Side-chain replacements in a minibinder against an HhH-GPD domain-containing protein

The target is an HhH-GPD domain-containing protein from the fungal order Agaricales. Its sequence, possibly one domain of the protein, is: MCRISPLLEEQIADSPWKLLVVVTLLNKTAGTLAIPAFWRILARWPTPLDLSKADEEELVSTIRHLGTQTIRAKRLIALSRSYIREPPSAYDLRPSKRPSLSSSNRRGSRFFDSSKNTKNISYPATPISHLPGAGPYALDSYRIFCTTHDDPTCEEWKVVMPTDKELIRYLKWKWAFFETLEWSPTKGPTDTITVSYLTKLFVELEDNKLST

The binder is a helical, 69-residue minibinder that starts as: SVEEDLALLEEQVRLLREALEAKSVEAHTRAWLSAVAAADQMTSPEVRQRLREAFEGFSKKELEWRAQQ

Backbone model:
Amino acid sequence: MCRISPLLEEQIADSPWKLLVVVTLLNKTAGTLAIPAFWRILARWPTPLDLSKADEEELVSTIRHLGTQTIRAKRLIALSRSYIREPPSAYDLRPSKRPSLSSSNRRGSRFFDSSKNTKNISYPATPISHLPGAGPYALDSYRIFCTTHDDPTCEEWKVVMPTDKELIRYLKWKWAFFETLEWSPTKGPTDTITVSYLTKLFVELEDNKLST
Amino acid sequence: SVEEDLALLEEQVRLLREALEAKSVEAHTRAWLSAVAAADQMTSPEVRQRLREAFEGFSKKELEWRAQQ
């Protein structure tokens, strides 16, 4: 779920709302079905305001072929209303929801700092964390694509460590071509790239299709 | 089909060559992503391997260009 082509993510990077719409459509749905539906929705309801006022049955009809169409239509309208009511702001970072890491089982208790639990590492707060659909994939994508679109000098993408295979492959490429460094989601950036590394990365990207 | 894969290969080799002539990271980036997308569409392992070889040559020339910057 939540796999978006990096080329698509660059096309919608101007709008966190578009990102959250497409993520909602990709939930348990192949991109070959979800992406065309996404563009049809944008053609009819190009803004959060438009979609917030959408006739539910018209929206259901637009996405009927994806399944779970009534639930998703309601979610898209609710997302759009939430977006209008509480729009993202760089000055209003919201707590991110994610499963508690195993560090919650290792209480520092009251040893020297009972008010702190530095082993409870949570996902960083973001401008979109309060919006429906802002799970790990959407938050990682926001921090990679939307932040860079808003400010090309932003380096937030450098600290994102995704678990999604497509985002991992995109970051490997981005680190290689923009910073000339090998990178992995577990070690971060390491050695200077070589032709051998780039060739292996190319093979890794093409093998994505064969894993299905 | 093999014929479709060969057409994709021919187009990608042309795009890689044009990107090297453009001498910009943006052009190289688009050419790389285009080549990956084309490889993803290919069904013939032999043609896909030829694209890998073309990409290897591209990568060598790109790194040489970057070293001169």

The site on the target comprises the N-terminal residues from M1 to E10, a helix bearing W173, F177 and F178, the loop residues T180, I193 and T194, and a helical stretch from V195 to N208. All structures and binding effects here are computed, not measured, and may be mistaken. Each variant is made from the best design so far, the incumbent, and compared with it.

1. Would R66I, in the binder's third helix, be a step backward? Yes, predicted binding worsens. A long, positively charged side chain gives way to a branched hydrophobic one. Neither this variant nor the starting design can be placed reliably on the target, so contacts cannot explain the decline. The starting design remains the incumbent.

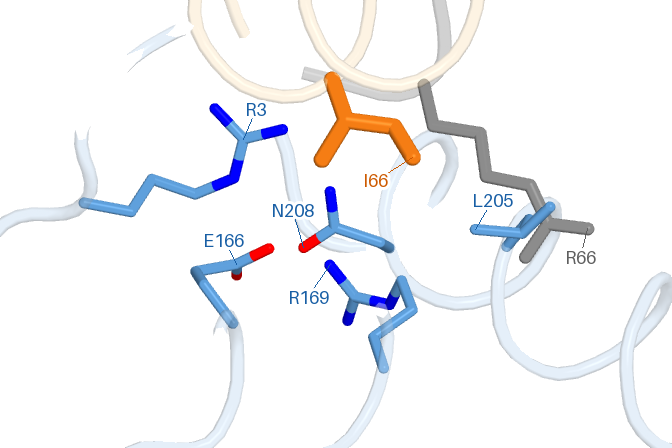
R66I is shown with the old binder laid onto the new pose, the old side chain in gray, the new one in orange, and target residues R3, E166, R169, L205 and N208 in blue. Each close-up shows one of several predicted models, with close polar atoms joined by dashes; the text follows the consensus of the predictions, so the two can differ.

2. Is predicted binding preserved, improved, or reduced following V36M, in the binder's second helix? Reduced. Methionine is hydrophobic like valine, but longer and more flexible. The binder's placement is uncertain with either residue, which leaves the structural cause unknown. V36 stays.

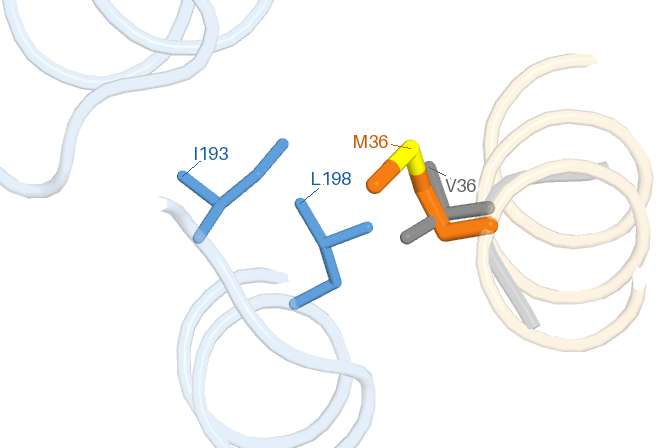
V36M is shown near target I193 and L198, with the old binder laid onto the new pose.

3. True or false: with E62Y, in the third helix, the binder is no longer expected to bind as well as the incumbent. False; it is predicted to bind better. A credible bound arrangement now appears, with the tyrosine lying against target F177 and hydrogen-bonding to that residue's backbone. An aromatic ring plausibly suits this nonpolar neighbour better than a charged glutamate, which is costly to take out of water. E62Y is carried forward.

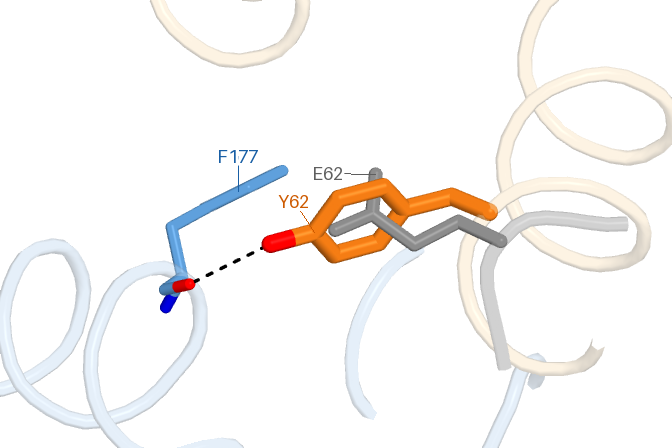
E62Y is shown beside target F177.

4. Is T29G, in the second helix, best categorised as affinity-enhancing, affinity-reducing, or affinity-neutral? Affinity-enhancing, by prediction. Threonine touches target W173, F177 and F178, whereas glycine makes a backbone hydrogen bond to W173. Elsewhere, binder R30 gains contact with W173, and binder R66 loses a hydrogen bond to the backbone of target F178. Glycine usually costs a helix some stability, but removing the side chain may let this one settle closer to the tryptophan. T29G joins the incumbent.

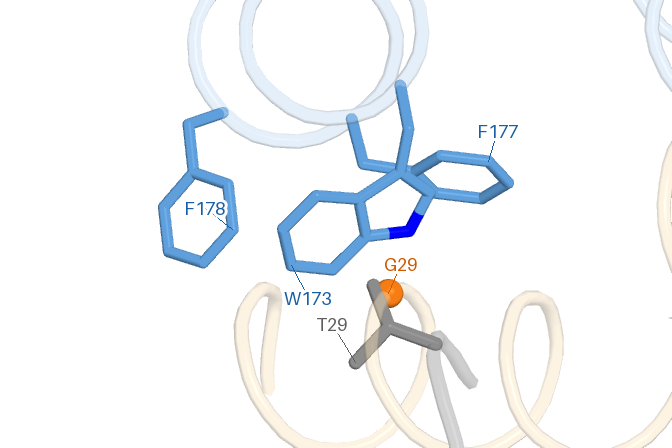
T29G is shown with target W173, F177 and F178.

5. How would you characterise the impact of D40Y, in the second helix, on the bound state? Its computed stability is essentially unaltered. Aspartate only grazes target E206, while tyrosine rests against target K209. Removing an acid near another acid and adding a contact might seem useful, but this position is probably too peripheral for either to count for much. D40 is retained.

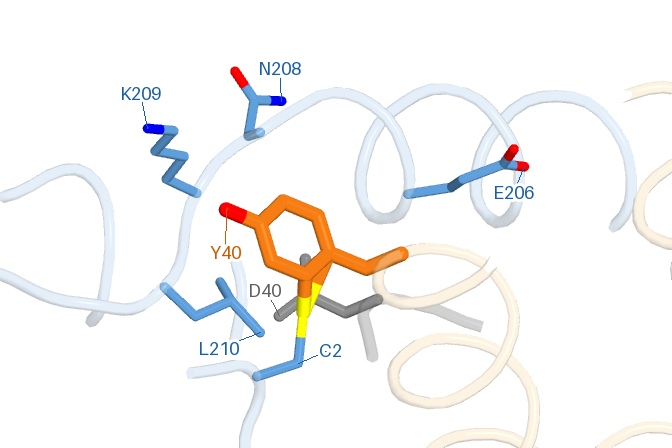
D40Y is shown among target C2, E206, N208, K209 and L210.

6. Would R66E, in the third helix, set this binder back? Yes, predicted binding worsens sharply. In the incumbent, arginine hydrogen-bonds to the backbone of target F177 and lies against T180; with glutamate, the binder has no dependable placement. Arginine can donate a hydrogen bond to a backbone carbonyl, which neither glutamate nor the isoleucine tried earlier can do with its side chain. That may underlie both losses, although the earlier one comes without a reliable structure. R66 stays.

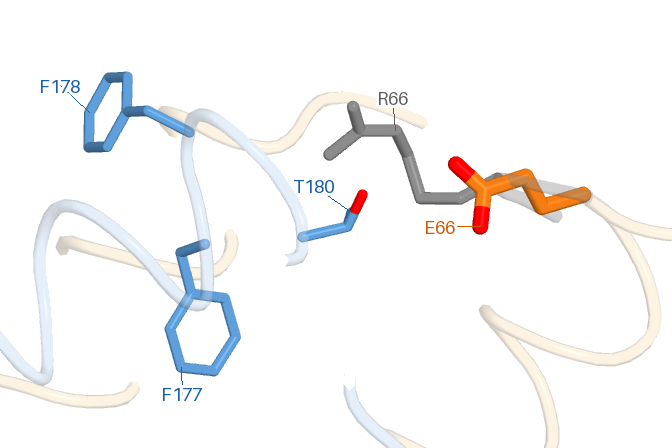
R66E is shown near target F177, F178 and T180, with the variant laid onto the earlier design's pose.

7. Is binding to the target preserved, improved, or reduced following E56R, in the third helix? Preserved, in the prediction. Glutamate makes only glancing contact with target V195 and T199, and arginine leans more fully on V195. A valine can meet the hydrocarbon stem of either side chain, which may be why reversing the charge matters so little. The incumbent keeps E56.

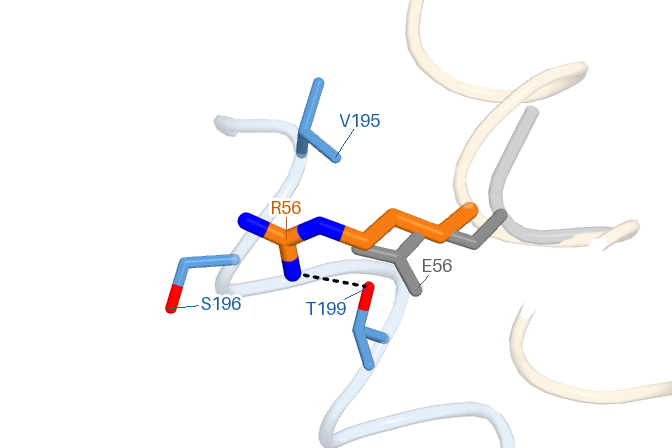
E56R is shown with target V195, S196 and T199.

8. True or false: with R52E, in the third helix, the binder no longer binds as well as the incumbent. False; it is predicted to bind about as well. Arginine lies against target F202 and V203 and forms a salt bridge with E206. Glutamate keeps only the F202 contact and puts a negative charge near E206. These changes suggest a penalty, so the contacts do not explain the result, though surrounding water may soften the charge interactions. R52 remains.

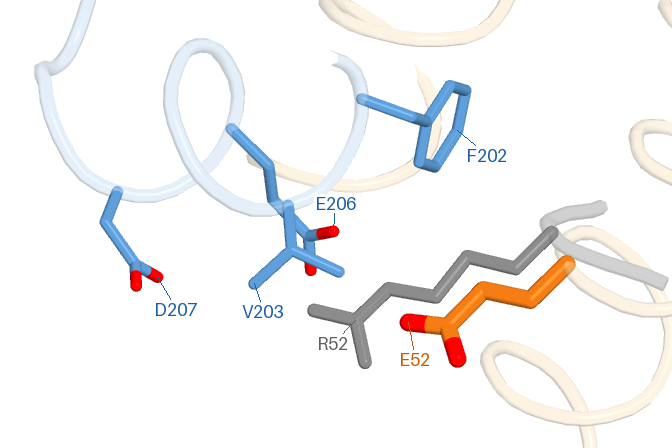
R52E is shown with target F202, V203, E206 and D207.

9. Does L51W, in the third helix, count as affinity-enhancing, affinity-reducing, or affinity-neutral? Affinity-neutral, as modelled. Leucine sits against target F202, which the larger tryptophan merely brushes. Binder E56 gains contact with target V195, but binder A35, R52 and F55 lose theirs with target F202, V203 and L198, respectively. The extra bulk appears to rearrange the packing without improving it, and the replacement is not adopted.

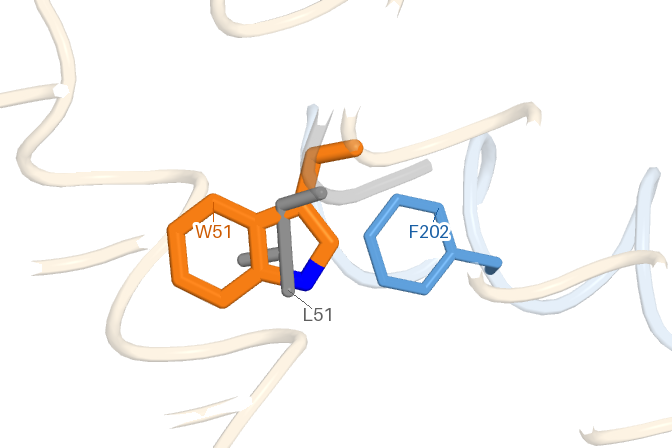
L51W is shown beside target F202.

10. What impact does R30F, in the second helix, have on the bound state? The modelled complex is about as stable as before. Arginine forms a salt bridge with target E10 and rests on W173, while phenylalanine retains just the W173 contact. Either the salt bridge contributes little or the aromatic ring makes up for its loss; this variant cannot distinguish the two. R30 is kept.

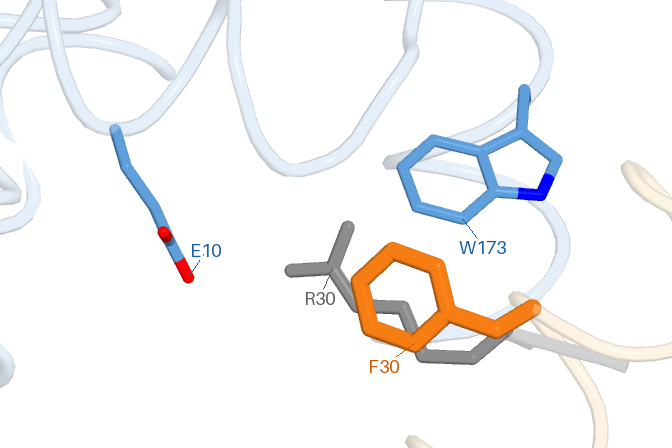
R30F is shown with target E10 and W173.

11. Would F55V, in the third helix, be a step backward for this binder? No, it is a large step forward in predicted binding. Phenylalanine contacts target L198 and F202, whereas valine reaches only F202, and binder L51 loses its own contact with F202. Lost contacts do not by themselves account for a gain. One possibility is that the ring crowds the interface and the compact valine lets the helices seat more comfortably. F55V is carried forward.

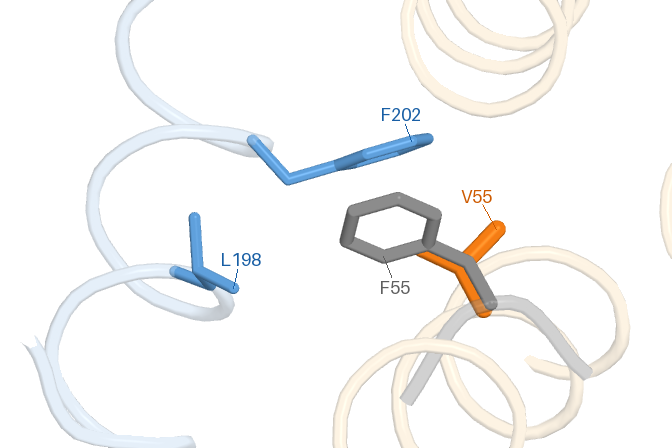
F55V is shown with target L198 and F202.

12. Following S59W, in the third helix, is predicted binding preserved, improved, or reduced? Greatly reduced. Both serine and tryptophan touch target L198, but in the variant binder W32 loses its contact with that leucine. The likely reading is that there is room here for a small side chain, and a bulky indole disturbs the packing around it. S59 stays.

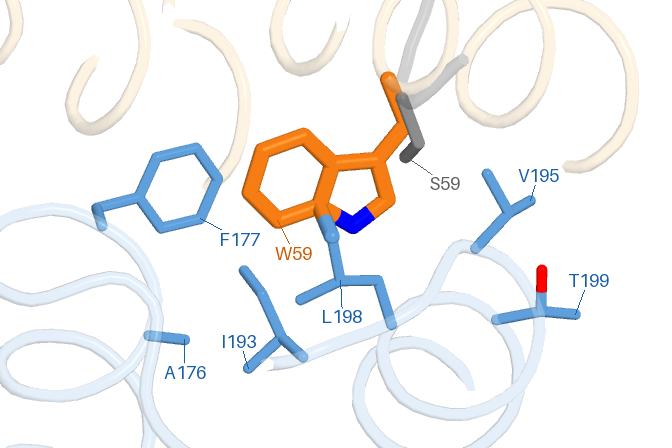
S59W is shown among target A176, F177, I193, V195, L198 and T199.

13. True or false: with Y62F, in the third helix, the binder falls short of the incumbent. False; computed binding is about equally good. Phenylalanine keeps the contact with target F177 but lacks the hydroxyl that bonds to its backbone. Meanwhile, binder R66 shifts its hydrogen bond from the backbone of target F177 to that of F178. Taken with E62Y, this suggests that the ring matters more than the hydroxyl. The incumbent keeps Y62.

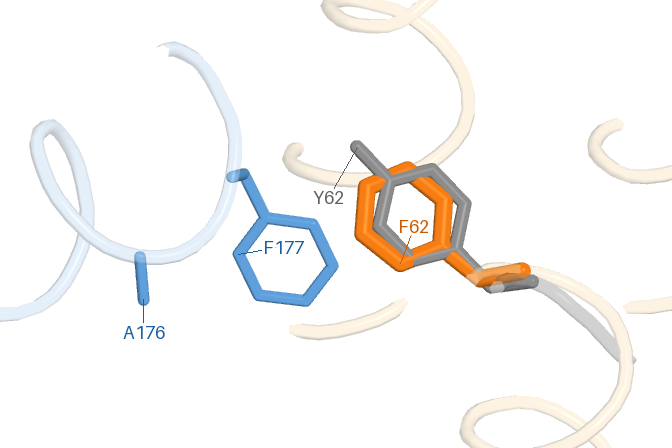
Y62F is shown beside target A176 and F177.

14. Which category fits S34K, in the second helix: affinity-enhancing, affinity-reducing, or affinity-neutral? The prediction is affinity-neutral. Serine scarcely reaches target C2 and R3, and lysine makes no lasting contact with the target. The longer side chain probably extends into solvent, where its charge is easily accommodated. S34 is retained.

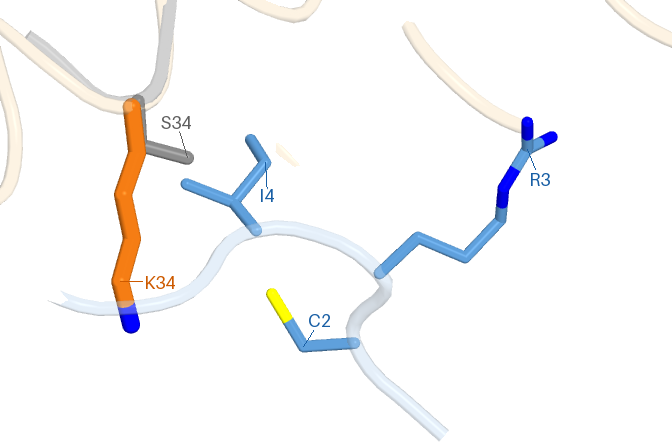
S34K is shown near target C2, R3 and I4.

15. How would you characterise the effect of W32F, in the second helix, on the bound state? Its predicted stability is much the same. Tryptophan spans target W173, F177, L198, L201, F202 and L205, of which phenylalanine keeps F177, L198 and F202. Binder H28 gains contact with target F177, and binder L51 with target F202. The smaller ring seems to cover the essential part of this hydrophobic surface, perhaps helped by those new contacts. W32 stays.

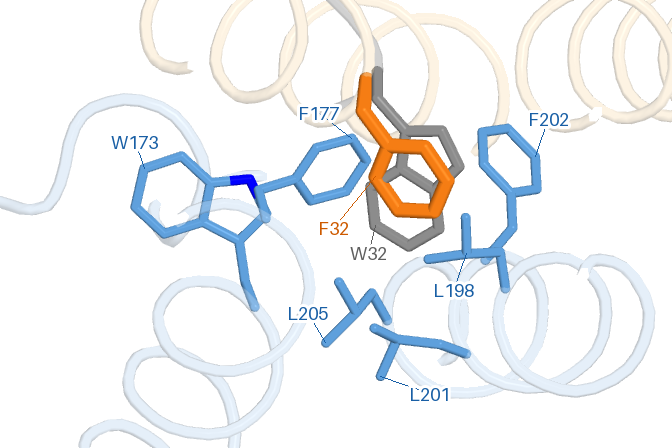
W32F is shown among target W173, F177, L198, L201, F202 and L205.

The best design overall carries T29G, F55V and E62Y. Its predicted binding is far better than that of the start, and its interface is modelled with confidence. Its sequence is: SVEEDLALLEEQVRLLREALEAKSVEAHGRAWLSAVAAADQMTSPEVRQRLREAVEGFSKKYLEWRAQQ

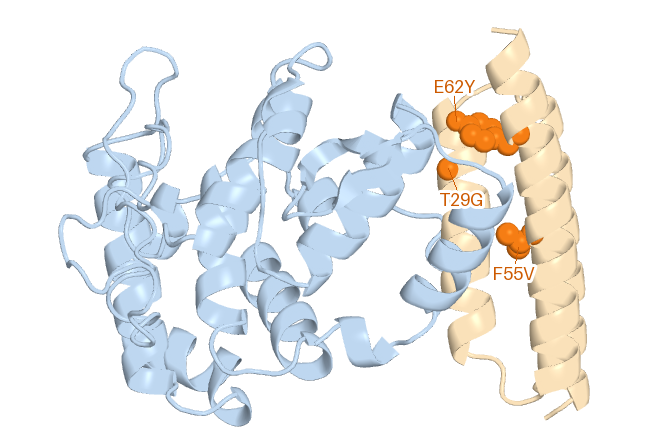
The whole final complex is shown with the target in pale blue, the binder in pale orange, and the replacements T29G, F55V and E62Y marked by orange spheres.

For this target, the predictions favor a closely fitting, largely hydrophobic face on the binder's second and third helices. At its centre, an aromatic residue at binder position 32, tryptophan or phenylalanine, bridges target F177, L198 and F202. Another at position 62, tyrosine or phenylalanine, meets target F177, while arginine at 66 bonds to the nearby target backbone. Binder V36 adds contact with target F202, L205 and E206, and binder L63, which is not varied, covers target I193 to V195 and L198.

Small residues are favored among these larger ones: glycine at binder position 29 against target W173, valine at 55 against target F202, and serine at 59 against target L198. The choices to avoid in the binder are extra bulk at 29, 55 or 59, methionine at 36, glutamate at 62, and isoleucine or glutamate at 66. Binder positions 30, 34, 40, 51, 52 and 56 tolerate the replacements tried, even where a salt bridge is lost, so predicted binding appears to depend more on fit at the hydrophobic centre than on any one charge pair around it.